User: The target is a nucleoid-associated protein of the YbaB/EbfC family.

Target sequence: MGFFDQMKQLTDMKQKMDEVKKKLDVLEINAENDWVKVTVNGNRRIKNISILKADDTVVLEGKIQAATNEALDKAETLLQTEFASVTKGMFPNMPF

Starting minibinder: SDDDERRERDRQAYLAVMARLFSRVESLIRLAAERGMSKSEILELFARQLEDIIEIMEDIADINPVVREFYEGKGKRIIADRAASIARAIERMN

This is the structural model for those sequences.
Amino acid sequence: MGFFDQMKQLTDMKQKMDEVKKKLDVLEINAENDWVKVTVNGNRRIKNISILKADDTVVLEGKIQAATNEALDKAETLLQTEFASVTKGMFPNMPF
Amino acid sequence: SDDDERRERDRQAYLAVMARLFSRVESLIRLAAERGMSKSEILELFARQLEDIIEIMEDIADINPVVREFYEGKGKRIIADRAASIARAIERMN
């Protein structure tokens, strides 16, 4: 492997990671209960909260929290899966 | 506990990736010196490579909360110390 090819190795790795980040930005993850639907993207940013039923505010607040945390948990799993597929190609012995 | 063992395994794997990335850069620096590059050119090359290492390590830290916590707590300093050591080695080259 030539000098210039070796010089590009880390840049190429960084570019592959950047491609994953761009993919995650446009992926939608939804979580819903009977009162609330939450949409986040793969980088754990909330994109939308839809209230399907509005009644007791204390119950509604709990429903928002539950749907939001579920959506964020799914987004974290997706993020881990997408990066792991790239990082295991680069570092085959990585356990995560 | 099993959870503690898994967390330590993940931290060690992260450190192994860091060491592997820096080892590749050290090899590139030796090759650059063999090609007759000046110290200032090699320092510039190292600076660009280091930027990529930091971004890669940050992205990997996002995969795993244990690794993220380690990176924020100790990992940044380890990277900075290793980078300073390499920069000093470049400065001492003949």

All structures and binding effects here are computed predictions, not experimental findings.

I'm worried S27K+D52L might wreck binding. Should I be?

Expert: No, it is predicted to enhance binding, and this design becomes the baseline. On the binder's second helix, L52 gives up the aspartate's hydrogen bonds to target T11 and lies against target L10, T11 and K14. On the first helix, K27 reaches target Q6, where serine had no lasting contact. Leucine plausibly suits the nonpolar surface around target L10, though either mutation could supply the gain.

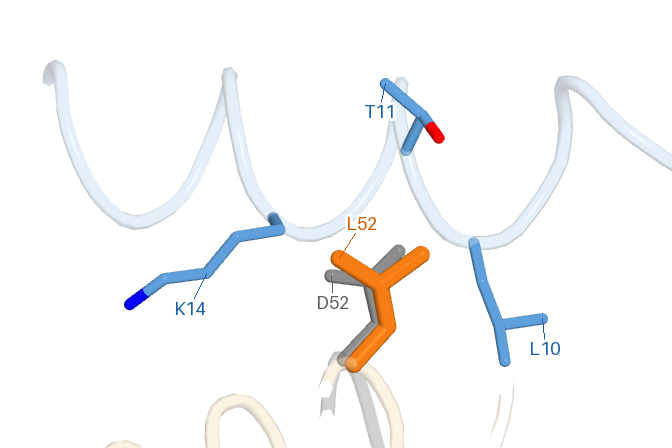
D52L beside target L10, T11 and K14, with the old side chain gray, the new one orange and target residues blue. In every panel, a dashed line is a polar contact in that particular model; the description keeps to bonds found in a majority of the models.

User: Would A13P+L21F+I63K be a step backward?

Expert: Yes, predicted binding is far worse, with no reliable bound structure. In the baseline, binder A13 touches target P95, while binder L21 and I63 meet largely hydrophobic patches around target F91 and F83. Proline may disrupt the first helix, phenylalanine may crowd its site, and lysine may bury a charge, but these effects can't be separated.

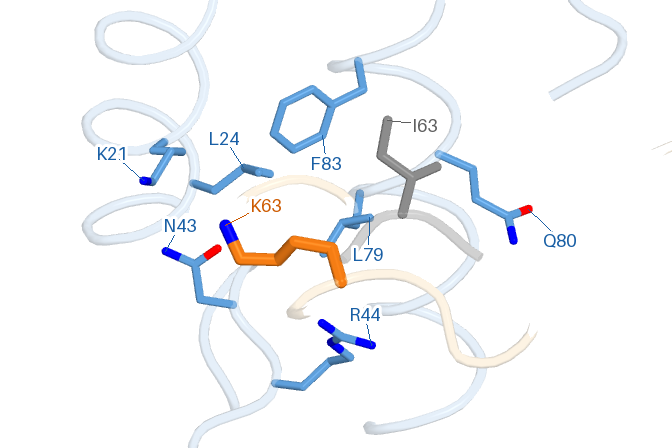
I63K laid onto the baseline's pose, near target L79, Q80 and F83.

User: Is L21V+A32T+Q49L worth pursuing?

Expert: No, it is predicted to bind far worse and cannot be placed on the target with confidence. The shorter valine may miss target L10, M13 and F91, which binder L21 covers. Threonine adds a polar, branched group where binder A32 meets target F3. Binder Q49 only grazes the target in the baseline. No single culprit is established.

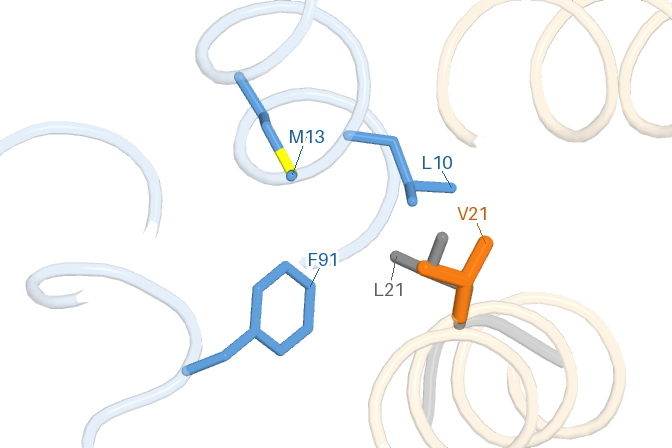
L21V with target L10, M13 and F91.

User: Pick the word for binding with R9E+I56V: stronger or weaker?

Expert: Weaker, by prediction, so the baseline stays. Binder R9 rests against target P95, whereas E9 finds no stable partner. Binder V56 keeps target M13, K14 and M17 but loses L10, and binder L21 and R24 both lose target M13. Thinner packing at either site could explain the decline.

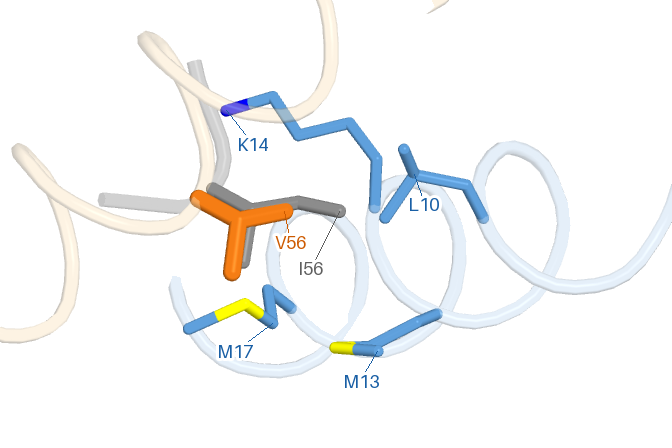
I56V with target L10, M13, K14 and M17.

User: Should R24Q+M37V go into affinity maturation?

Expert: It's optional; predicted binding is about the same, and the pair isn't kept. Binder position 24 trades packing against target M13 for hydrogen bonds to target Q6 and Q9, the former through backbone. In the binder's loop, V37 loses methionine's contact with target F3. The gains and losses may offset each other.

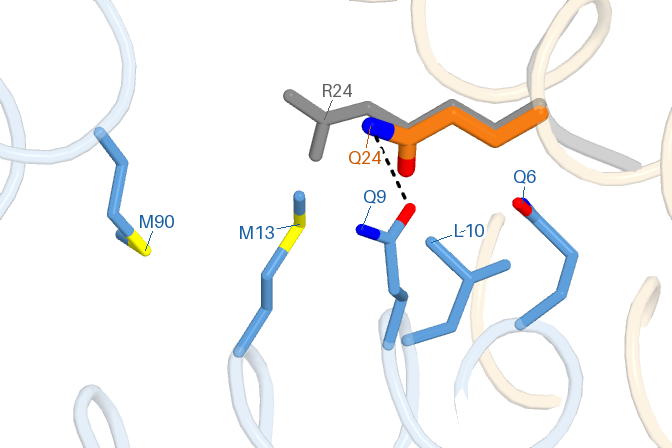
R24Q with target Q6, Q9 and M13.

User: What verdict would you give R20E+S40D+I63L?

Expert: Neutral; computed binding is flat, and the baseline stands. Binder E20 only brushes target F91, which arginine leans against, and binder position 40 has no steady contact either way. Binder L63 retains target F83 and F96 and makes a backbone hydrogen bond to target Q80, so leucine seems an adequate substitute.

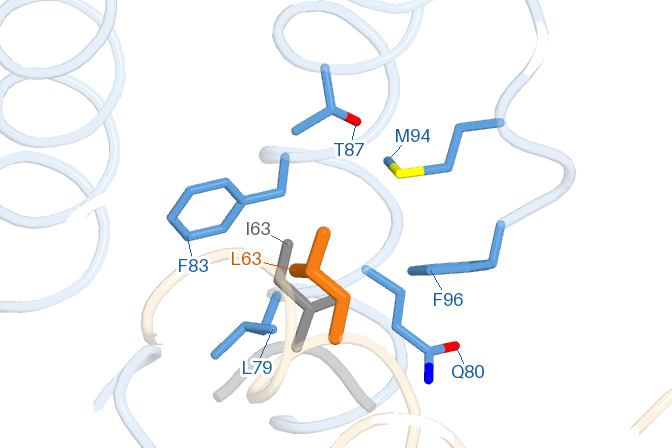
I63L with target Q80, F83 and F96.

User: Should I worry that L28V+I53F might wreck binding?

Expert: No, it seems to leave modelled binding alone, and it isn't carried forward. Binder V28 holds target Q6 and M7 but loses F3. Binder F53 scarcely reaches target L10, which isoleucine contacts, and binder L21 loses that residue too. The contacts don't explain why these losses cost so little.

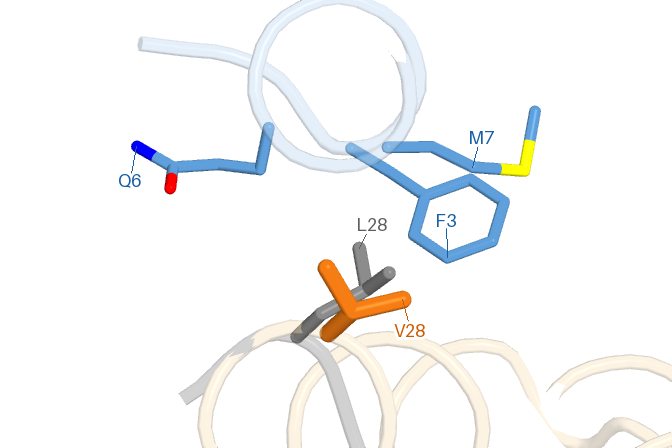
L28V with target F3, Q6 and M7.

User: Would V17L+L21Y set this binder back?

Expert: Yes, predicted binding worsens, so both are dropped. Binder position 17 shifts from target F91 to M94, and binder Y21 keeps target L10 and F91 but loses M13. Binder R9, D10 and R24 also lose target P95, F96 and M13, respectively. Larger side chains a turn apart may together unsettle the first helix's fit.

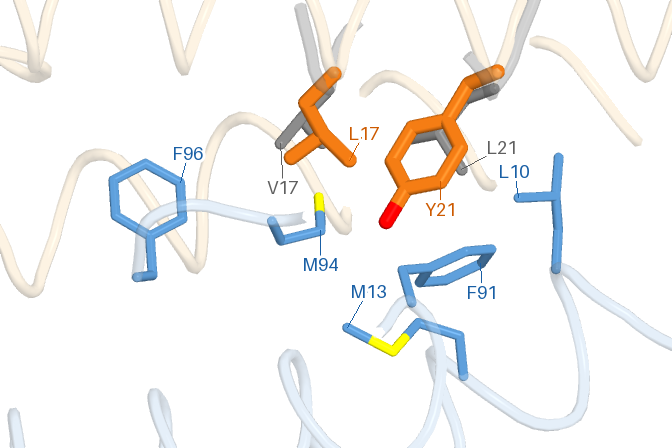
V17L+L21Y with target L10, M13, F91 and M94.

User: Is R20Q+Q49L+I63L worth following up?

Expert: Yes, it is predicted to bind better and becomes the baseline. Binder Q20 preserves the contact with target F91, and binder L49 settles against target M7, which glutamine only skimmed. Binder L63 keeps target F83 but exchanges L79, Q80 and F96 for E82 and V86.

Elsewhere, binder D10, V17 and I56 gain target F83, T87 and M90, respectively, as the first helix releases target P95 and F96. This repacking may underlie the gain. I63L was also in a neutral design, so it can't take the credit alone.

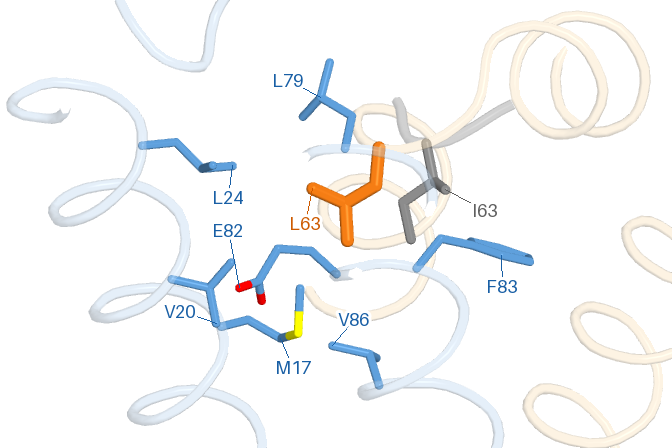
I63L with target E82, F83 and V86.

User: Stronger or weaker binding with E55A+I56K+N64Y?

Expert: Far weaker in the prediction, which yields no trustworthy complex. In the baseline, binder I56 nestles among target M13, K14 and M90, so lysine would put a positive charge beside methionines and another lysine. E55A also removes an acidic neighbor of target K14, and N64Y adds bulk beside target F83. Any of these could contribute.

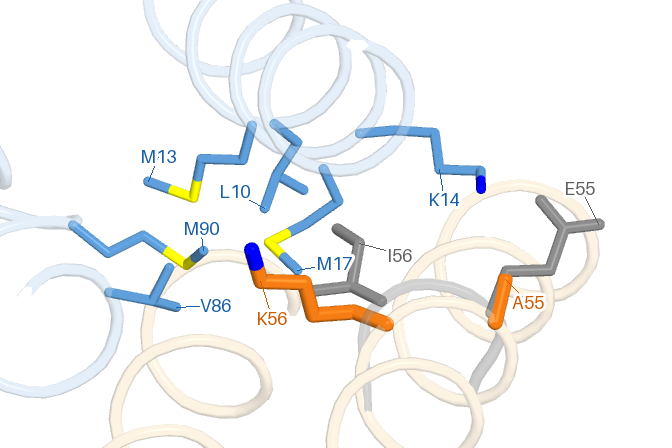
E55A+I56K laid onto the baseline's pose, near target M13, K14 and M90.

User: Does L21Y+I56V belong in affinity maturation?

Expert: It's optional; computed binding is essentially unaffected, so the baseline stays. Binder Y21 keeps target F91, adds L10 and M13, and hydrogen-bonds to the L10 backbone. Binder V56 retains target K14 but loses M13 and M90. One site may compensate for the other. Each mutation appeared earlier in a poorer design, suggesting that context matters.

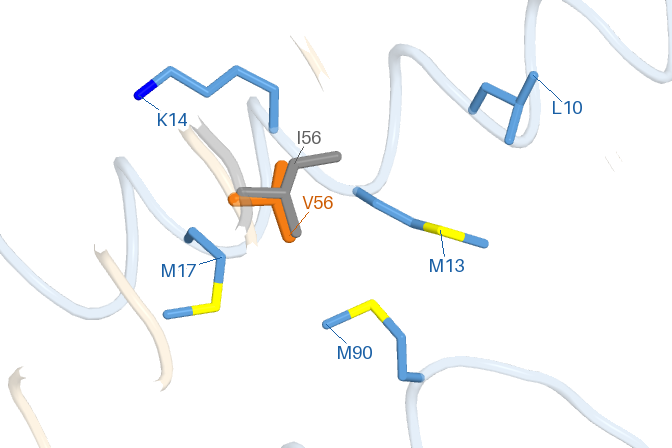
I56V with target M13, K14 and M90.

User: What's your verdict on A16F+L49Q?

Expert: Favorable; predicted binding goes up, making this the baseline. Binder A16 has no regular partner, but F16 reaches from the first helix to target F91, M94 and P95, a nonpolar cluster well suited to an aromatic ring. Nearby, binder Q12 gains target F96 and binder A13 gains target M94. The restored binder Q49 replaces leucine's packing against target M7 with a hydrogen bond to its backbone. The ring is an appealing explanation, but neither mutation is tried alone.

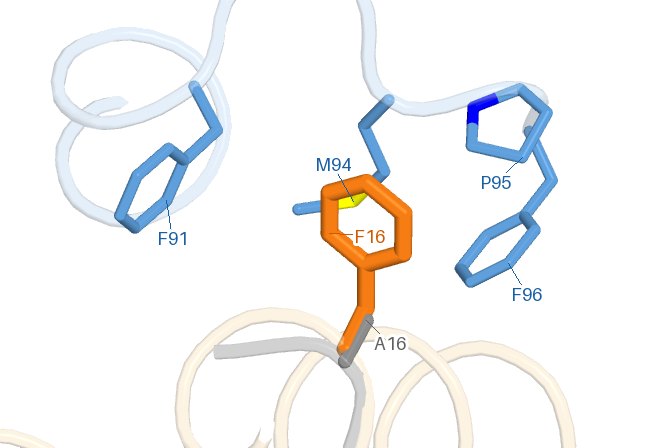
A16F with target F91, M94, P95 and F96.

User: I'm worried R24M+I60L might damage binding. Will it?

Expert: No, binding is expected to stay about level, and the baseline holds. Binder M24 keeps arginine's partners and adds target L10 and M13, while binder L60 swaps target M90 for T87. However, binder L21 and I56 lose target L10, and binder L63 loses target V86, so the packing seems merely redistributed.

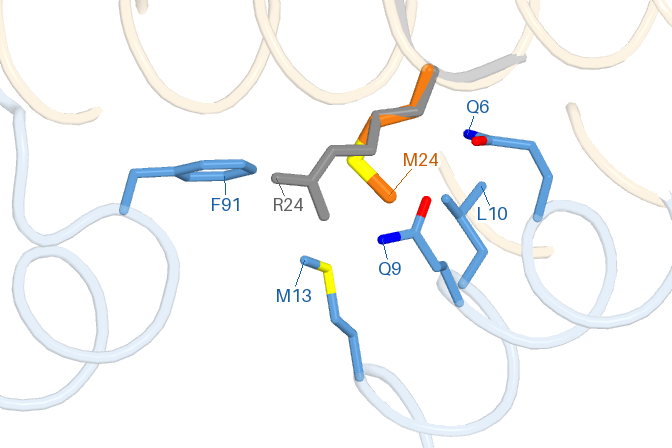
R24M with target Q6, Q9, L10, M13 and F91.

User: Would A13I+I60L be a step backward?

Expert: No, the prediction is more like standing still, so neither is kept. Binder I13 adds target T87 and F96 to alanine's F83 and M94. Binder L60 again trades target M90 for T87, and binder L63 again loses target V86. Larger hydrophobic bulk appears to fit at binder position 13, without a net benefit here.

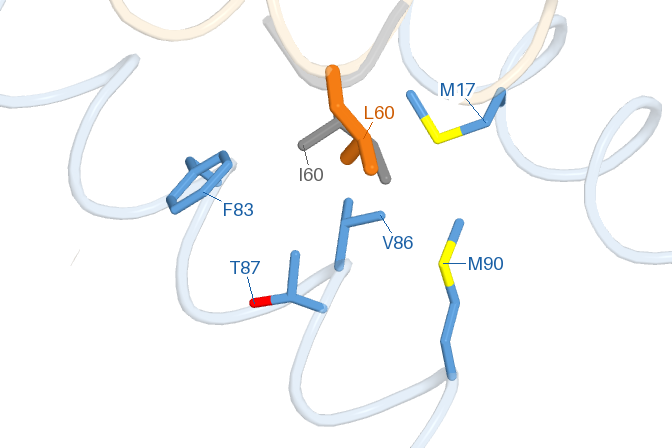
I60L with target M17, F83, T87 and M90.

User: Is A13I+R24M worth pursuing?

Expert: Not for binding, which is predicted to be about unchanged. Binder I13 again picks up target T87 and F96, and binder M24 adds target L10 and M13, while binder Y14 loses target F83. The contacts don't explain why broader packing brings no gain, and the baseline remains.

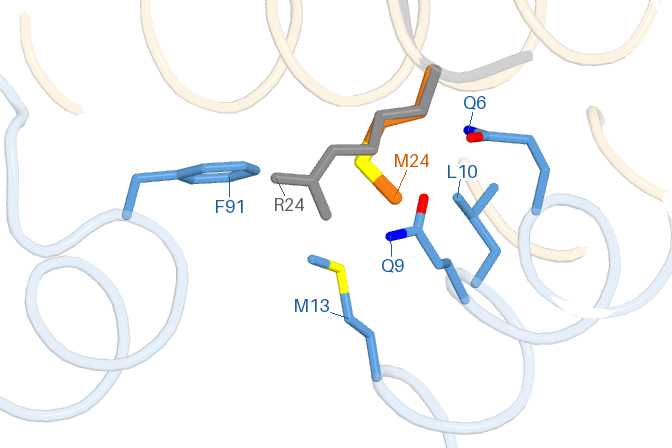
R24M beside target Q6, Q9, L10, M13 and F91.

User: Which word fits binding with F16E+I56L: stronger or weaker?

Expert: Weaker, as modelled, so it isn't kept. Binder E16 loses the ring's hold on target F91, M94 and P95, and neighboring contacts along the first helix rearrange. Binder L56 touches target L10, M13 and K14 just as isoleucine does. That points toward the exchange of a ring for a charge, although an effect of leucine's shape can't be excluded.

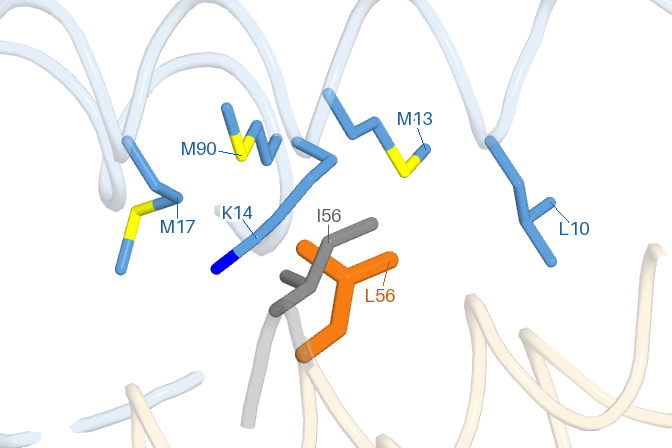
I56L with target L10, M13 and K14.

User: Which design is best overall?

Expert: The one from the A16F+L49Q step, predicted to bind far better than the start. It carries A16F+R20Q+S27K+D52L+I63L, with binder position 49 back at glutamine, and its modelled interface is confident.

Final sequence: SDDDERRERDRQAYLFVMAQLFSRVEKLIRLAAERGMSKSEILELFARQLELIIEIMEDIADLNPVVREFYEGKGKRIIADRAASIARAIERMN

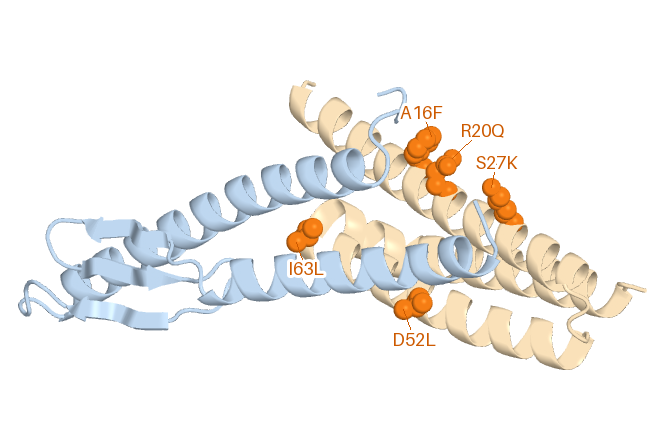
The whole final complex, with the target pale blue, the binder pale orange and side chains that differ from the start as orange spheres.

User: What does this target want from a binder?

Expert: The predictions favor a mostly hydrophobic face across the binder's first two helices. On the first, that means an aromatic ring at 16 for target F91, M94 and P95, with nonpolar side chains at 17 and 21 also meeting F91. Binder L28, L31 and L45 cover the patch around target F3 and M7. On the second helix, aliphatic residues at 52 and 56 suit target L10 and the stem of K14, while those at 60 and 63 flank target F83.

Polar contacts complete the face: binder R24 and Q49 hydrogen-bond to target Q6 and M7, and binder D59 forms salt bridges with target K14 and K21.

Because mutations come in groups, the cautions are inferences. The predictions argue against charges at binder positions 16, 56 and 63, proline within the first helix, and enlarging 17 and 21 together. Valine and phenylalanine at 21 appear only in much poorer designs. Extra hydrophobic contact at 13 and 24 is tolerated but brings no predicted gain.